The binder covers a largely helical surface of a zinc ribbon domain-containing protein from the Asgard group, where aromatic and aliphatic side chains lie among loops and a few charged residues. No experiment stands behind the structures or effects described here, which are all computed predictions.

Target sequence: MDCPVCGRPIIENGEYCKYHDEANSNLYSSYEEWKKALPISWIEYLIEVEERKETGKWVKELIEYFRTIKSL

The binder is a nanobody, and both chains are numbered sequentially, without an antibody numbering scheme.

Starting binder: QVQLVESGGGLVQAGGSLRLSCAASGRTLEIFAVGWFRQAPGKEREIVGAIYILMGSAYYADSVRGRVTISRDYAQNTVYLQMNSLKPEDTAVYYCAAISAYSTNTDFYEENFDYWGQGTQVTVSS

Co-folded model of the target and the binder:
């Protein structure tokens, strides 16, 4: 099975390749830290993270993918 | 707007299993998380568990840990609650609910869920 973001093989029992799986986990854990500092929605958080230069390419690719999916 | 409809409730014997479905329609990209709640007669509604839609990890209340699994199916816009080893005390109306991706209050407290289904009855006989 192929990663929906990049086409690499997905990890065992996962939905993404190892790179986008790690990016997904980091994105969510970082959101929990941001919420401690300010009242911020998930959508607002994704916009802020995507705009930052220091954000890695796999996280940016994952955010772009989230904008393209139309399912639950 | 997001609309949620539960299905799969019914009568089951103790020790049995049941899978509930929560079908989502509308602007489903705007869902951050889906939770399952239940309300037994004369009791307050309580969380059973919740799933982060994009991440896919789930939280489970201590009272059901090890007996339930929450999953999702993007193709069907559906979240499932699989319940095993059912007990009579699991008898309740089960609700699915969703937290908006635009919400700034995203902890899994009942008041933070923006959209609610109508509920489906689960009855576990001894």
């Amino acid at each position: 099975m192929d990663c929906p973001v990049c086409g690499r093989p997905i990890i065992e029992n996962g939905e993404y390749c190892k790179y986008h799986d790690e990016a997904n986990s980091n994105l969510y854990s970082s959101y929990e830290e941001w919420k401690k500092a300010l009242p911020i929605s998930w959508i607002e958080y994704l916009i802020e993270v995507e705009e930052r230069k220091e954000t890695g390419k796999w996280v940016k690719e994952l955010i772009e993918y989230f904008r393209t999916i139309k399912s639950l | 707007q997001v609309q949620l409809v539960e299905s799969g409730g019914g009568l089951v014997q103790a020790g049995g299993s049941l899978r509930l479905s929560c079908a989502a329609s509308g602007r489903t990209l705007e869902i951050f998380a889906v939770g399952w709640f239940r309300q037994a007669p004369g009791k307050e509604r309580e969380i059973v568990g919740a799933i982060y839609i994009l991440m896919g990890s789930a939280y489970y209340a201590d009272s059901v840990r090890g007996r339930v699994t929450i999953s999702r199916d993007y193709a069907q816009n559906t979240v499932y609650l699989q319940m095993n080893s059912l007990k009579p005390e699991d008898t309740a109306v089960y609700y699915c609910a969703a937290i908006s991706a635009y919400s700034t209050n995203t902890d899994f407290y009942e008041e933070n869920f923006d959209y609610w289904g109508q509920g489906t009855q689960v009855t576990v006989s001894s």

At the outset, CDR1 lies against the target's Tyr31, Trp42 and Leu72, and CDR2 reaches its Tyr28, Phe66 and Leu72. CDR3 runs along target Pro39 to Ile43 and meets Lys35, while the binder's framework Arg72 pairs with target Glu15. Each design makes one swap in the baseline, the best binder so far.

Introducing Phe32→Tyr in CDR1 is predicted to leave binding intact. The new ring keeps the contacts with target Tyr31 and Trp42 and adds Tyr28, while binder Ala24 leaves target Leu72. This aromatic cluster seems to accept a hydroxyl without rewarding it, and the baseline stays.

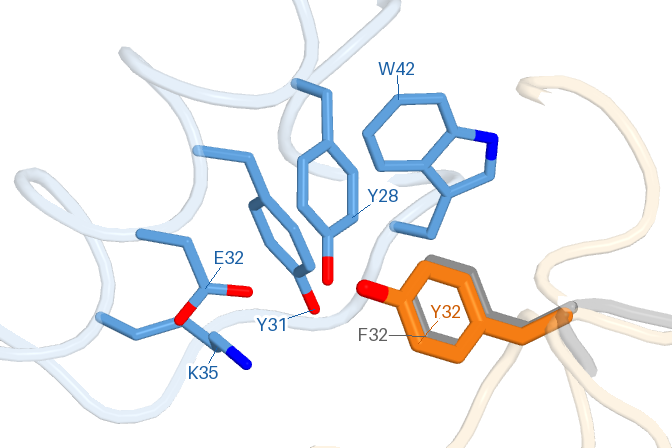
Phe32→Tyr near target Tyr28, Tyr31 and Trp42, with the old side chain gray, the new one orange and target residues blue. Each close-up shows one of several predicted models, with close polar atoms joined by dashes; the description keeps to bonds found in a majority of the models.

Modeling suggests that with Met55→Gly in CDR2, the binder gains affinity. Methionine rests against target Tyr28 and bonds to it through the backbone, whereas glycine only grazes Glu15, Asn24 and Tyr28. Next door, binder Leu54 gains backbone hydrogen bonds to target Asn24 and Tyr28, and binder Ala101 meets target Trp42. The loop may settle into a better backbone fit, and Gly55 enters the baseline.

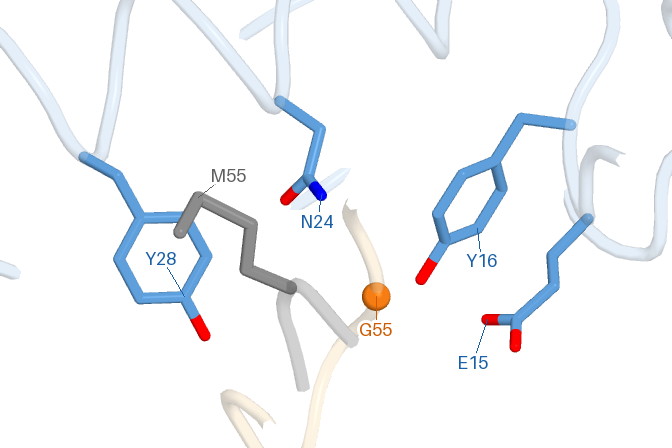
Met55→Gly near target Glu15, Tyr16, Asn24 and Tyr28.

The Phe32→Arg variant is expected to engage the target far less strongly than the baseline does. Phenylalanine sits among target Tyr28, Tyr31 and Trp42, but with arginine the model cannot place the binder reliably. There are no new contacts to interpret, though a flexible, charged chain is plausibly a poor substitute for a ring here.

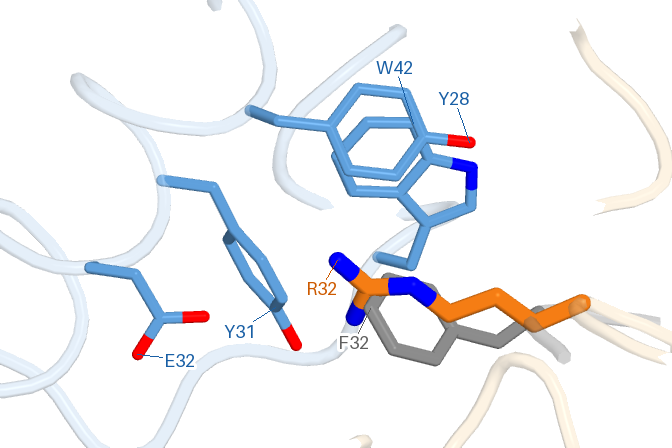
Phe32→Arg near target Tyr28, Tyr31, Glu32 and Trp42.

Taken on its own, Tyr102→Leu in CDR3 appears to disfavor binding in the model. Both side chains touch target Ile43, but binder Leu54, in another loop, loses its backbone hydrogen bond to target Tyr28. The broad ring may cover Ile43 better, although the contacts do not show why the effect travels so far.

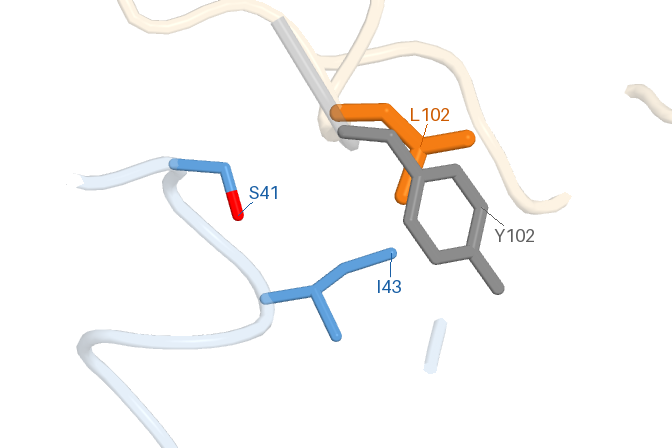
Tyr102→Leu near target Ser41 and Ile43.

Predicted binding after Leu54→Tyr in CDR2 is reduced. Leucine contacts target Tyr28 and Phe66, and its backbone bonds to Tyr16, Asn24 and Tyr28. Tyrosine keeps only the Phe66 contact and the Asn24 bond, and binder Asp107 loses its salt bridge to target Lys35. The larger side chain probably pushes the loop out of its hydrogen-bonding position.

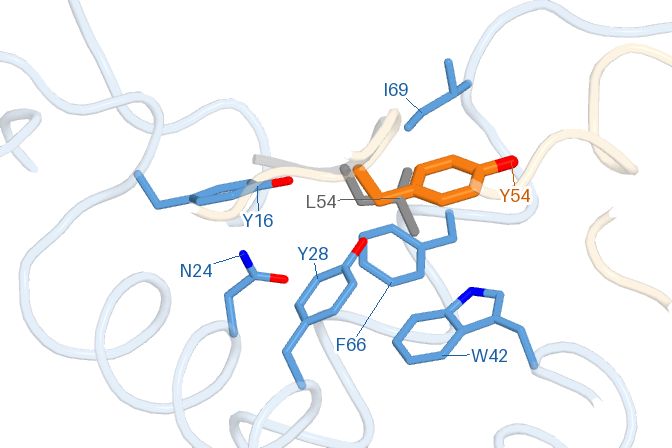
Leu54→Tyr near target Tyr16, Asn24, Tyr28 and Phe66.

Introducing Thr28→Val in CDR1 should raise binding, according to the model. Threonine touches target Ile69, Ser71 and Leu72 and hydrogen-bonds to the Ser71 backbone, while valine contacts only Ile69. The shrinking contacts do not explain the gain, but a methyl in place of a hydroxyl may suit the greasy residues at the target's C-terminus. Val28 is carried forward alongside Gly55.

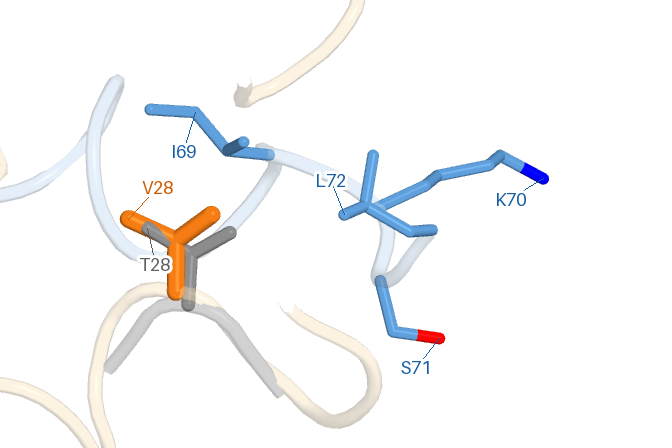
Thr28→Val near target Ile69, Ser71 and Leu72.

Modeling suggests that with Phe32→Leu, the binder loses much of its affinity. Leucine still reaches target Tyr31 and Trp42, but neither it nor binder Leu54 now lies against target Tyr28. Hydrophobicity alone seems insufficient, and spanning the cluster may take the reach and flat face of a ring.

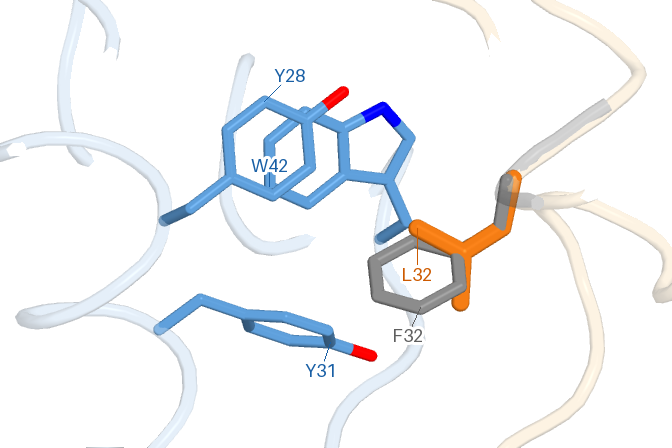
Phe32→Leu near target Tyr28, Tyr31 and Trp42.

The Phe32→Ile variant is predicted to engage the target far less strongly than the baseline does. In place of phenylalanine's fit against target Tyr28, Tyr31 and Trp42, the model finds no trustworthy arrangement of the complex. Of the replacements at this position only tyrosine holds up, which points to a need for an aromatic side chain.

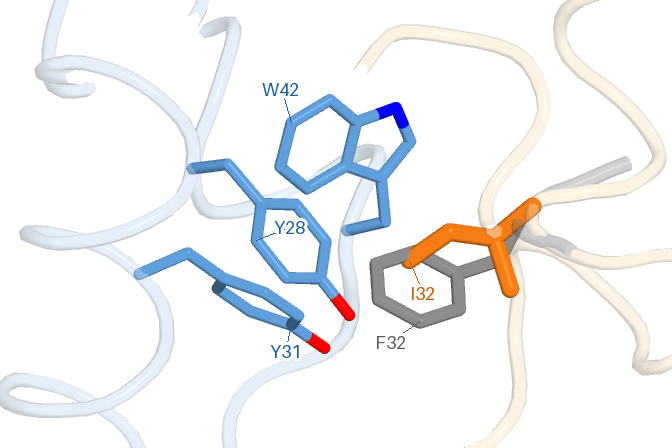
Phe32→Ile near target Tyr28, Tyr31 and Trp42.

By itself, Gly55→Phe appears neutral for computed binding. Phenylalanine keeps glycine's backbone bond to target Asn24, adds one to Tyr28 and lies across Asn24, Ser25 and Tyr28. Binder Leu54 picks up target Trp42, and binder Tyr74 picks up target Ile69 and Leu72, but Leu54 gives up its backbone bonds to Tyr16, Asn24 and Tyr28. Gains and losses seem to cancel, so glycine's edge over methionine is unlikely to be simply a matter of room. The baseline keeps Gly55.

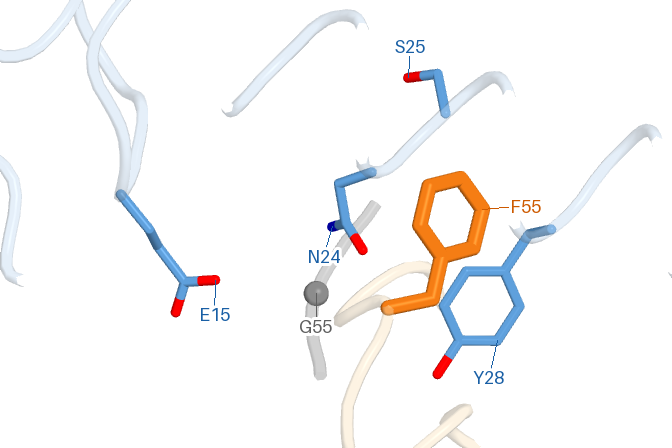
Gly55→Phe near target Asn24, Ser25 and Tyr28.

Modeled binding after Ala101→Glu in CDR3 is reduced. Glutamate preserves alanine's backbone pairing with target Trp42 and Ile43 and its contact with Trp42, and adds a salt bridge to Lys70. However, the binder sits differently. Despite new contacts elsewhere, its Val28 leaves target Ile69, its Leu29 leaves target Arg67, and its Leu54 loses the bond to target Tyr28. The ion pair apparently does not repay the disturbance from a longer side chain.

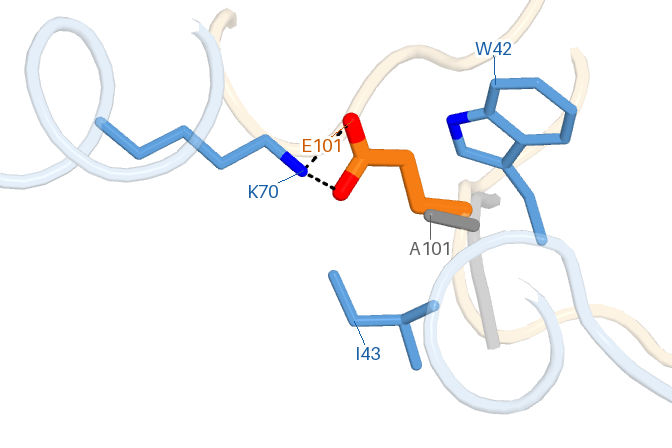
Ala101→Glu near target Trp42, Ile43 and Lys70.

Introducing Leu29→Arg in CDR1 is expected to lower binding. Leucine leans on target Phe66 and Arg67, whereas arginine hydrogen-bonds to the backbone of Arg67 and Ile69. Binder Val28 loses target Ile69, although binder Tyr74 and Thr106 gain target Leu72 and Tyr31, respectively. Polar bonds seem a poor trade for nonpolar contact here, perhaps because water competes for them.

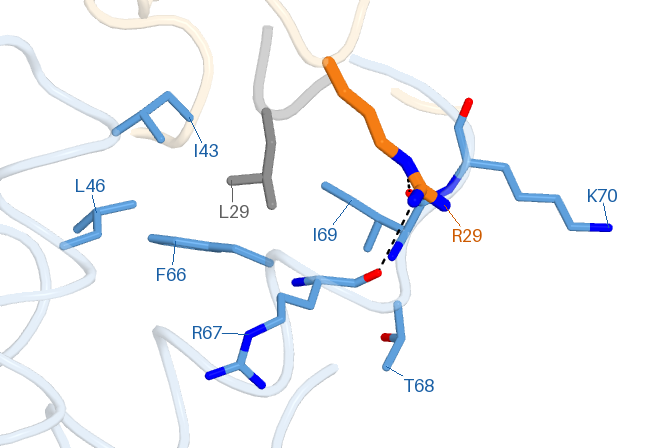
Leu29→Arg near target Phe66, Arg67 and Ile69.

Modeling suggests that with Val28→Met, the binder gains affinity. The side chain's contact moves from target Ile69 to Leu72, which binder Arg27 now touches too. Binder Leu29 leaves target Arg67. In CDR2, Leu54 meets target Trp42 and Gly55 gains a backbone bond to target Tyr16, while Leu54's bonds to Asn24 and Tyr28 disappear. A longer, flexible nonpolar chain may fit the target's tail better, though the rearrangement makes the cause hard to isolate. The baseline now carries Met28 and Gly55.

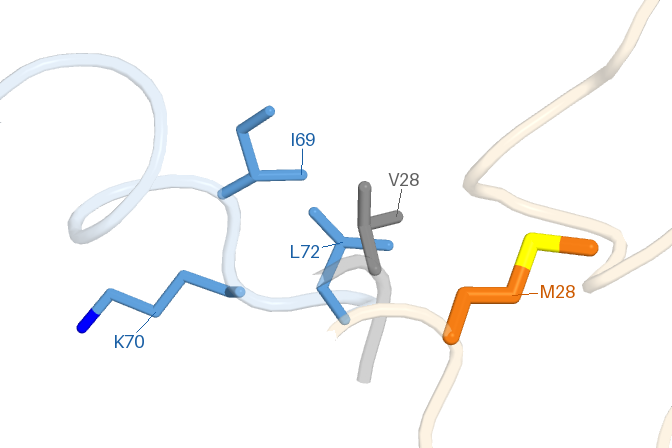
Val28→Met near target Ile69, Lys70 and Leu72.

The Ala101→Val variant is computed to engage the target less strongly than the baseline does. Backbone pairing with target Trp42 and Ile43 survives, but the side chain's contact switches from Ile43 to Trp42. Binder Leu29 gains target Lys70 as binder Arg27 loses target Leu72. Together with the glutamate result, this suggests that the closely paired backbones favor a small side chain.

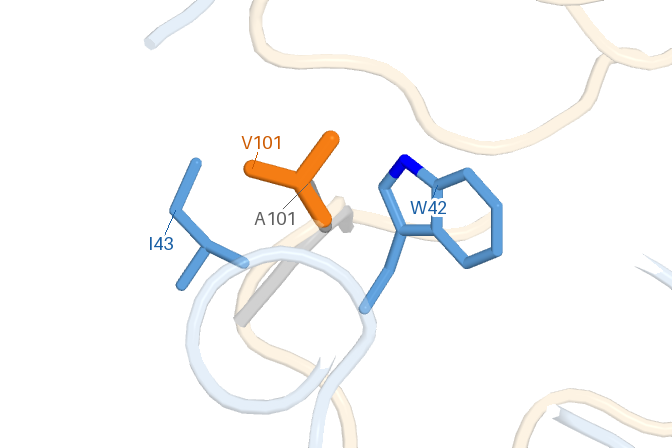
Ala101→Val near target Trp42 and Ile43.

As a single swap, Leu29→Glu appears to disfavor predicted binding strongly. Leucine touches target Leu72 in this baseline, while glutamate finds no lasting partner. Binder Arg27 also leaves Leu72, and CDR2 loses Leu54's contact with target Trp42 and Gly55's bond to target Tyr16. Since charges of both signs fare worse than leucine, the position probably needs a nonpolar residue.

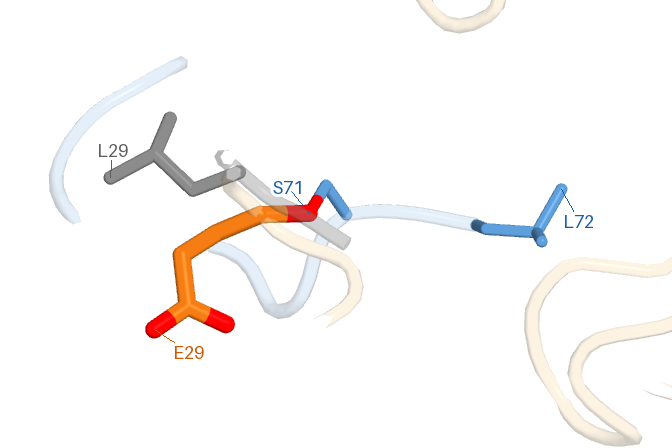
Leu29→Glu near target Ser71 and Leu72.

Predicted binding after Gly56→Asn in CDR2 is reduced. Glycine only brushes target Glu15, whereas asparagine hydrogen-bonds to Asp21, Asn24 and Ser25 and rests against Asn24. Binder Leu54 regains its bond to Asn24 and binder Ala101 meets target Trp42, but Leu54 leaves Trp42, binder Arg27 leaves target Leu72, and binder Gly55 loses its bond to target Tyr16. The new polar network may pull the loop away from a better placement.

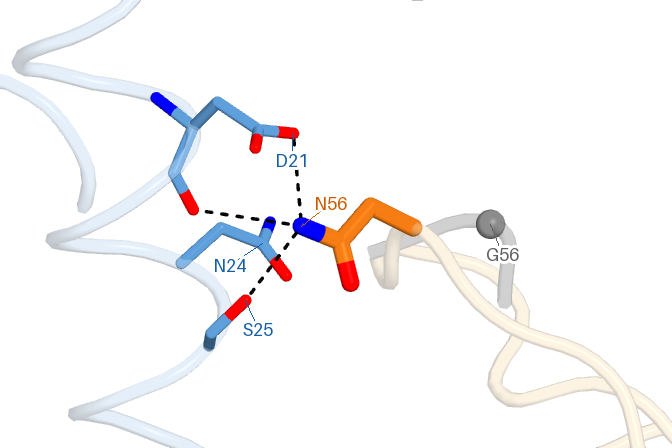
Gly56→Asn near target Asp21, Asn24 and Ser25, with the old binder overlaid on the new pose.

Introducing Leu54→Gly is predicted to leave binding intact. The contacts with target Trp42 and Phe66 vanish, but the backbone keeps its bond to Tyr16 and adds one to Tyr28. The binder repositions, bringing its Met28 against target Phe66 and Ile69 and bonding its Gly26 to target Ser71, while its Gly55 and Arg27 lose contacts. These adjustments may compensate, so removing the side chain seems easier to absorb than enlarging it to tyrosine. The baseline keeps Leu54.

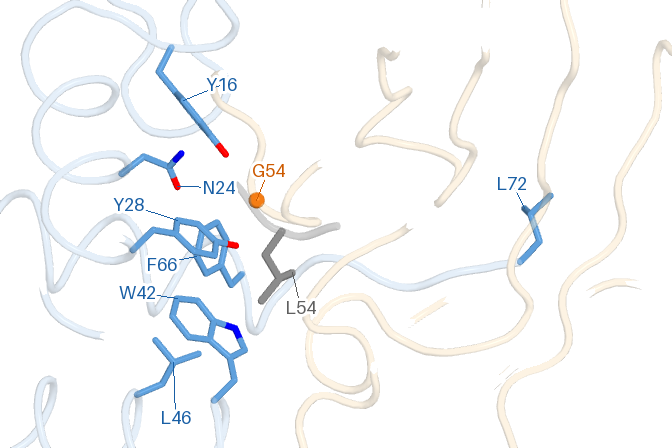
Leu54→Gly near target Tyr16, Tyr28, Trp42 and Phe66.

Modeling suggests that with Tyr52→Ile in CDR2, the binder suffers a large loss of affinity. Either residue touches target Tyr28, yet with isoleucine the binder's Leu54, Gly55 and Thr106 lose their links to target Trp42, Tyr16 and Tyr31, respectively, while its Ala101 gains Trp42. The tyrosine may brace the surrounding loops in a way that a compact, branched side chain cannot.

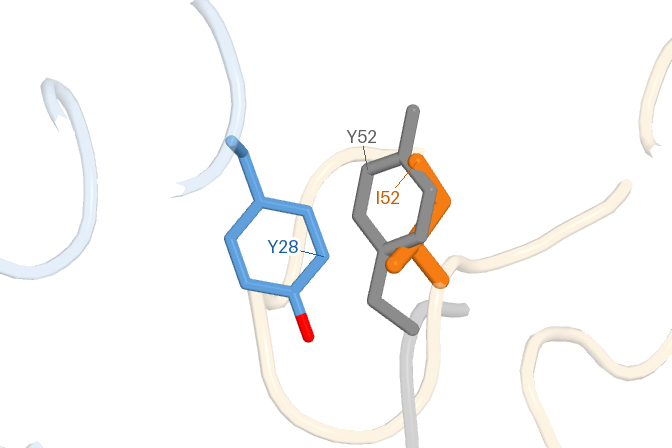
Tyr52→Ile beside target Tyr28.

The best design overall combines Met55→Gly with Thr28→Met, reached by way of valine. It is predicted to bind far better than the starting nanobody, and its interface is modeled with confidence.

Final binder: QVQLVESGGGLVQAGGSLRLSCAASGRMLEIFAVGWFRQAPGKEREIVGAIYILGGSAYYADSVRGRVTISRDYAQNTVYLQMNSLKPEDTAVYYCAAISAYSTNTDFYEENFDYWGQGTQVTVSS

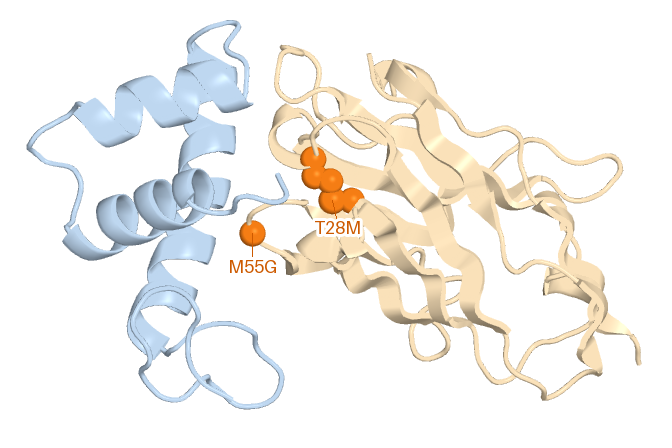
The whole final complex, with the target pale blue, the binder pale orange and side chains that differ from the start as orange spheres.

For this target, the predictions favor aromatic residues at binder positions 32, 52 and 102. Phenylalanine or tyrosine at 32 meets the target's Tyr28, Tyr31 and Trp42, while the binder's Tyr52 meets target Tyr28 and its Tyr102 meets target Ile43. Near the target's C-terminal Leu72, they favor nonpolar side chains, with methionine at binder position 28 and leucine at 29.

CDR2 seems to work largely through backbone hydrogen bonds to target Tyr16, Asn24 and Tyr28. Leucine or glycine serves at 54, glycine or phenylalanine at 55, and glycine at 56. In CDR3, a small alanine at 101 suits the backbone pairing with target Trp42 and Ile43. The salt bridges from binder Arg72 to target Glu15 and binder Asp107 to target Lys35 are present in the final design, but neither residue is varied, so their value is unknown.

The predictions argue against replacing the binder's interface rings with nonaromatic residues, putting charge at 29, or adding bulk at 54 or 101. A new hydrogen bond or salt bridge deserves particular caution when it comes at the expense of contacts in the neighboring loops.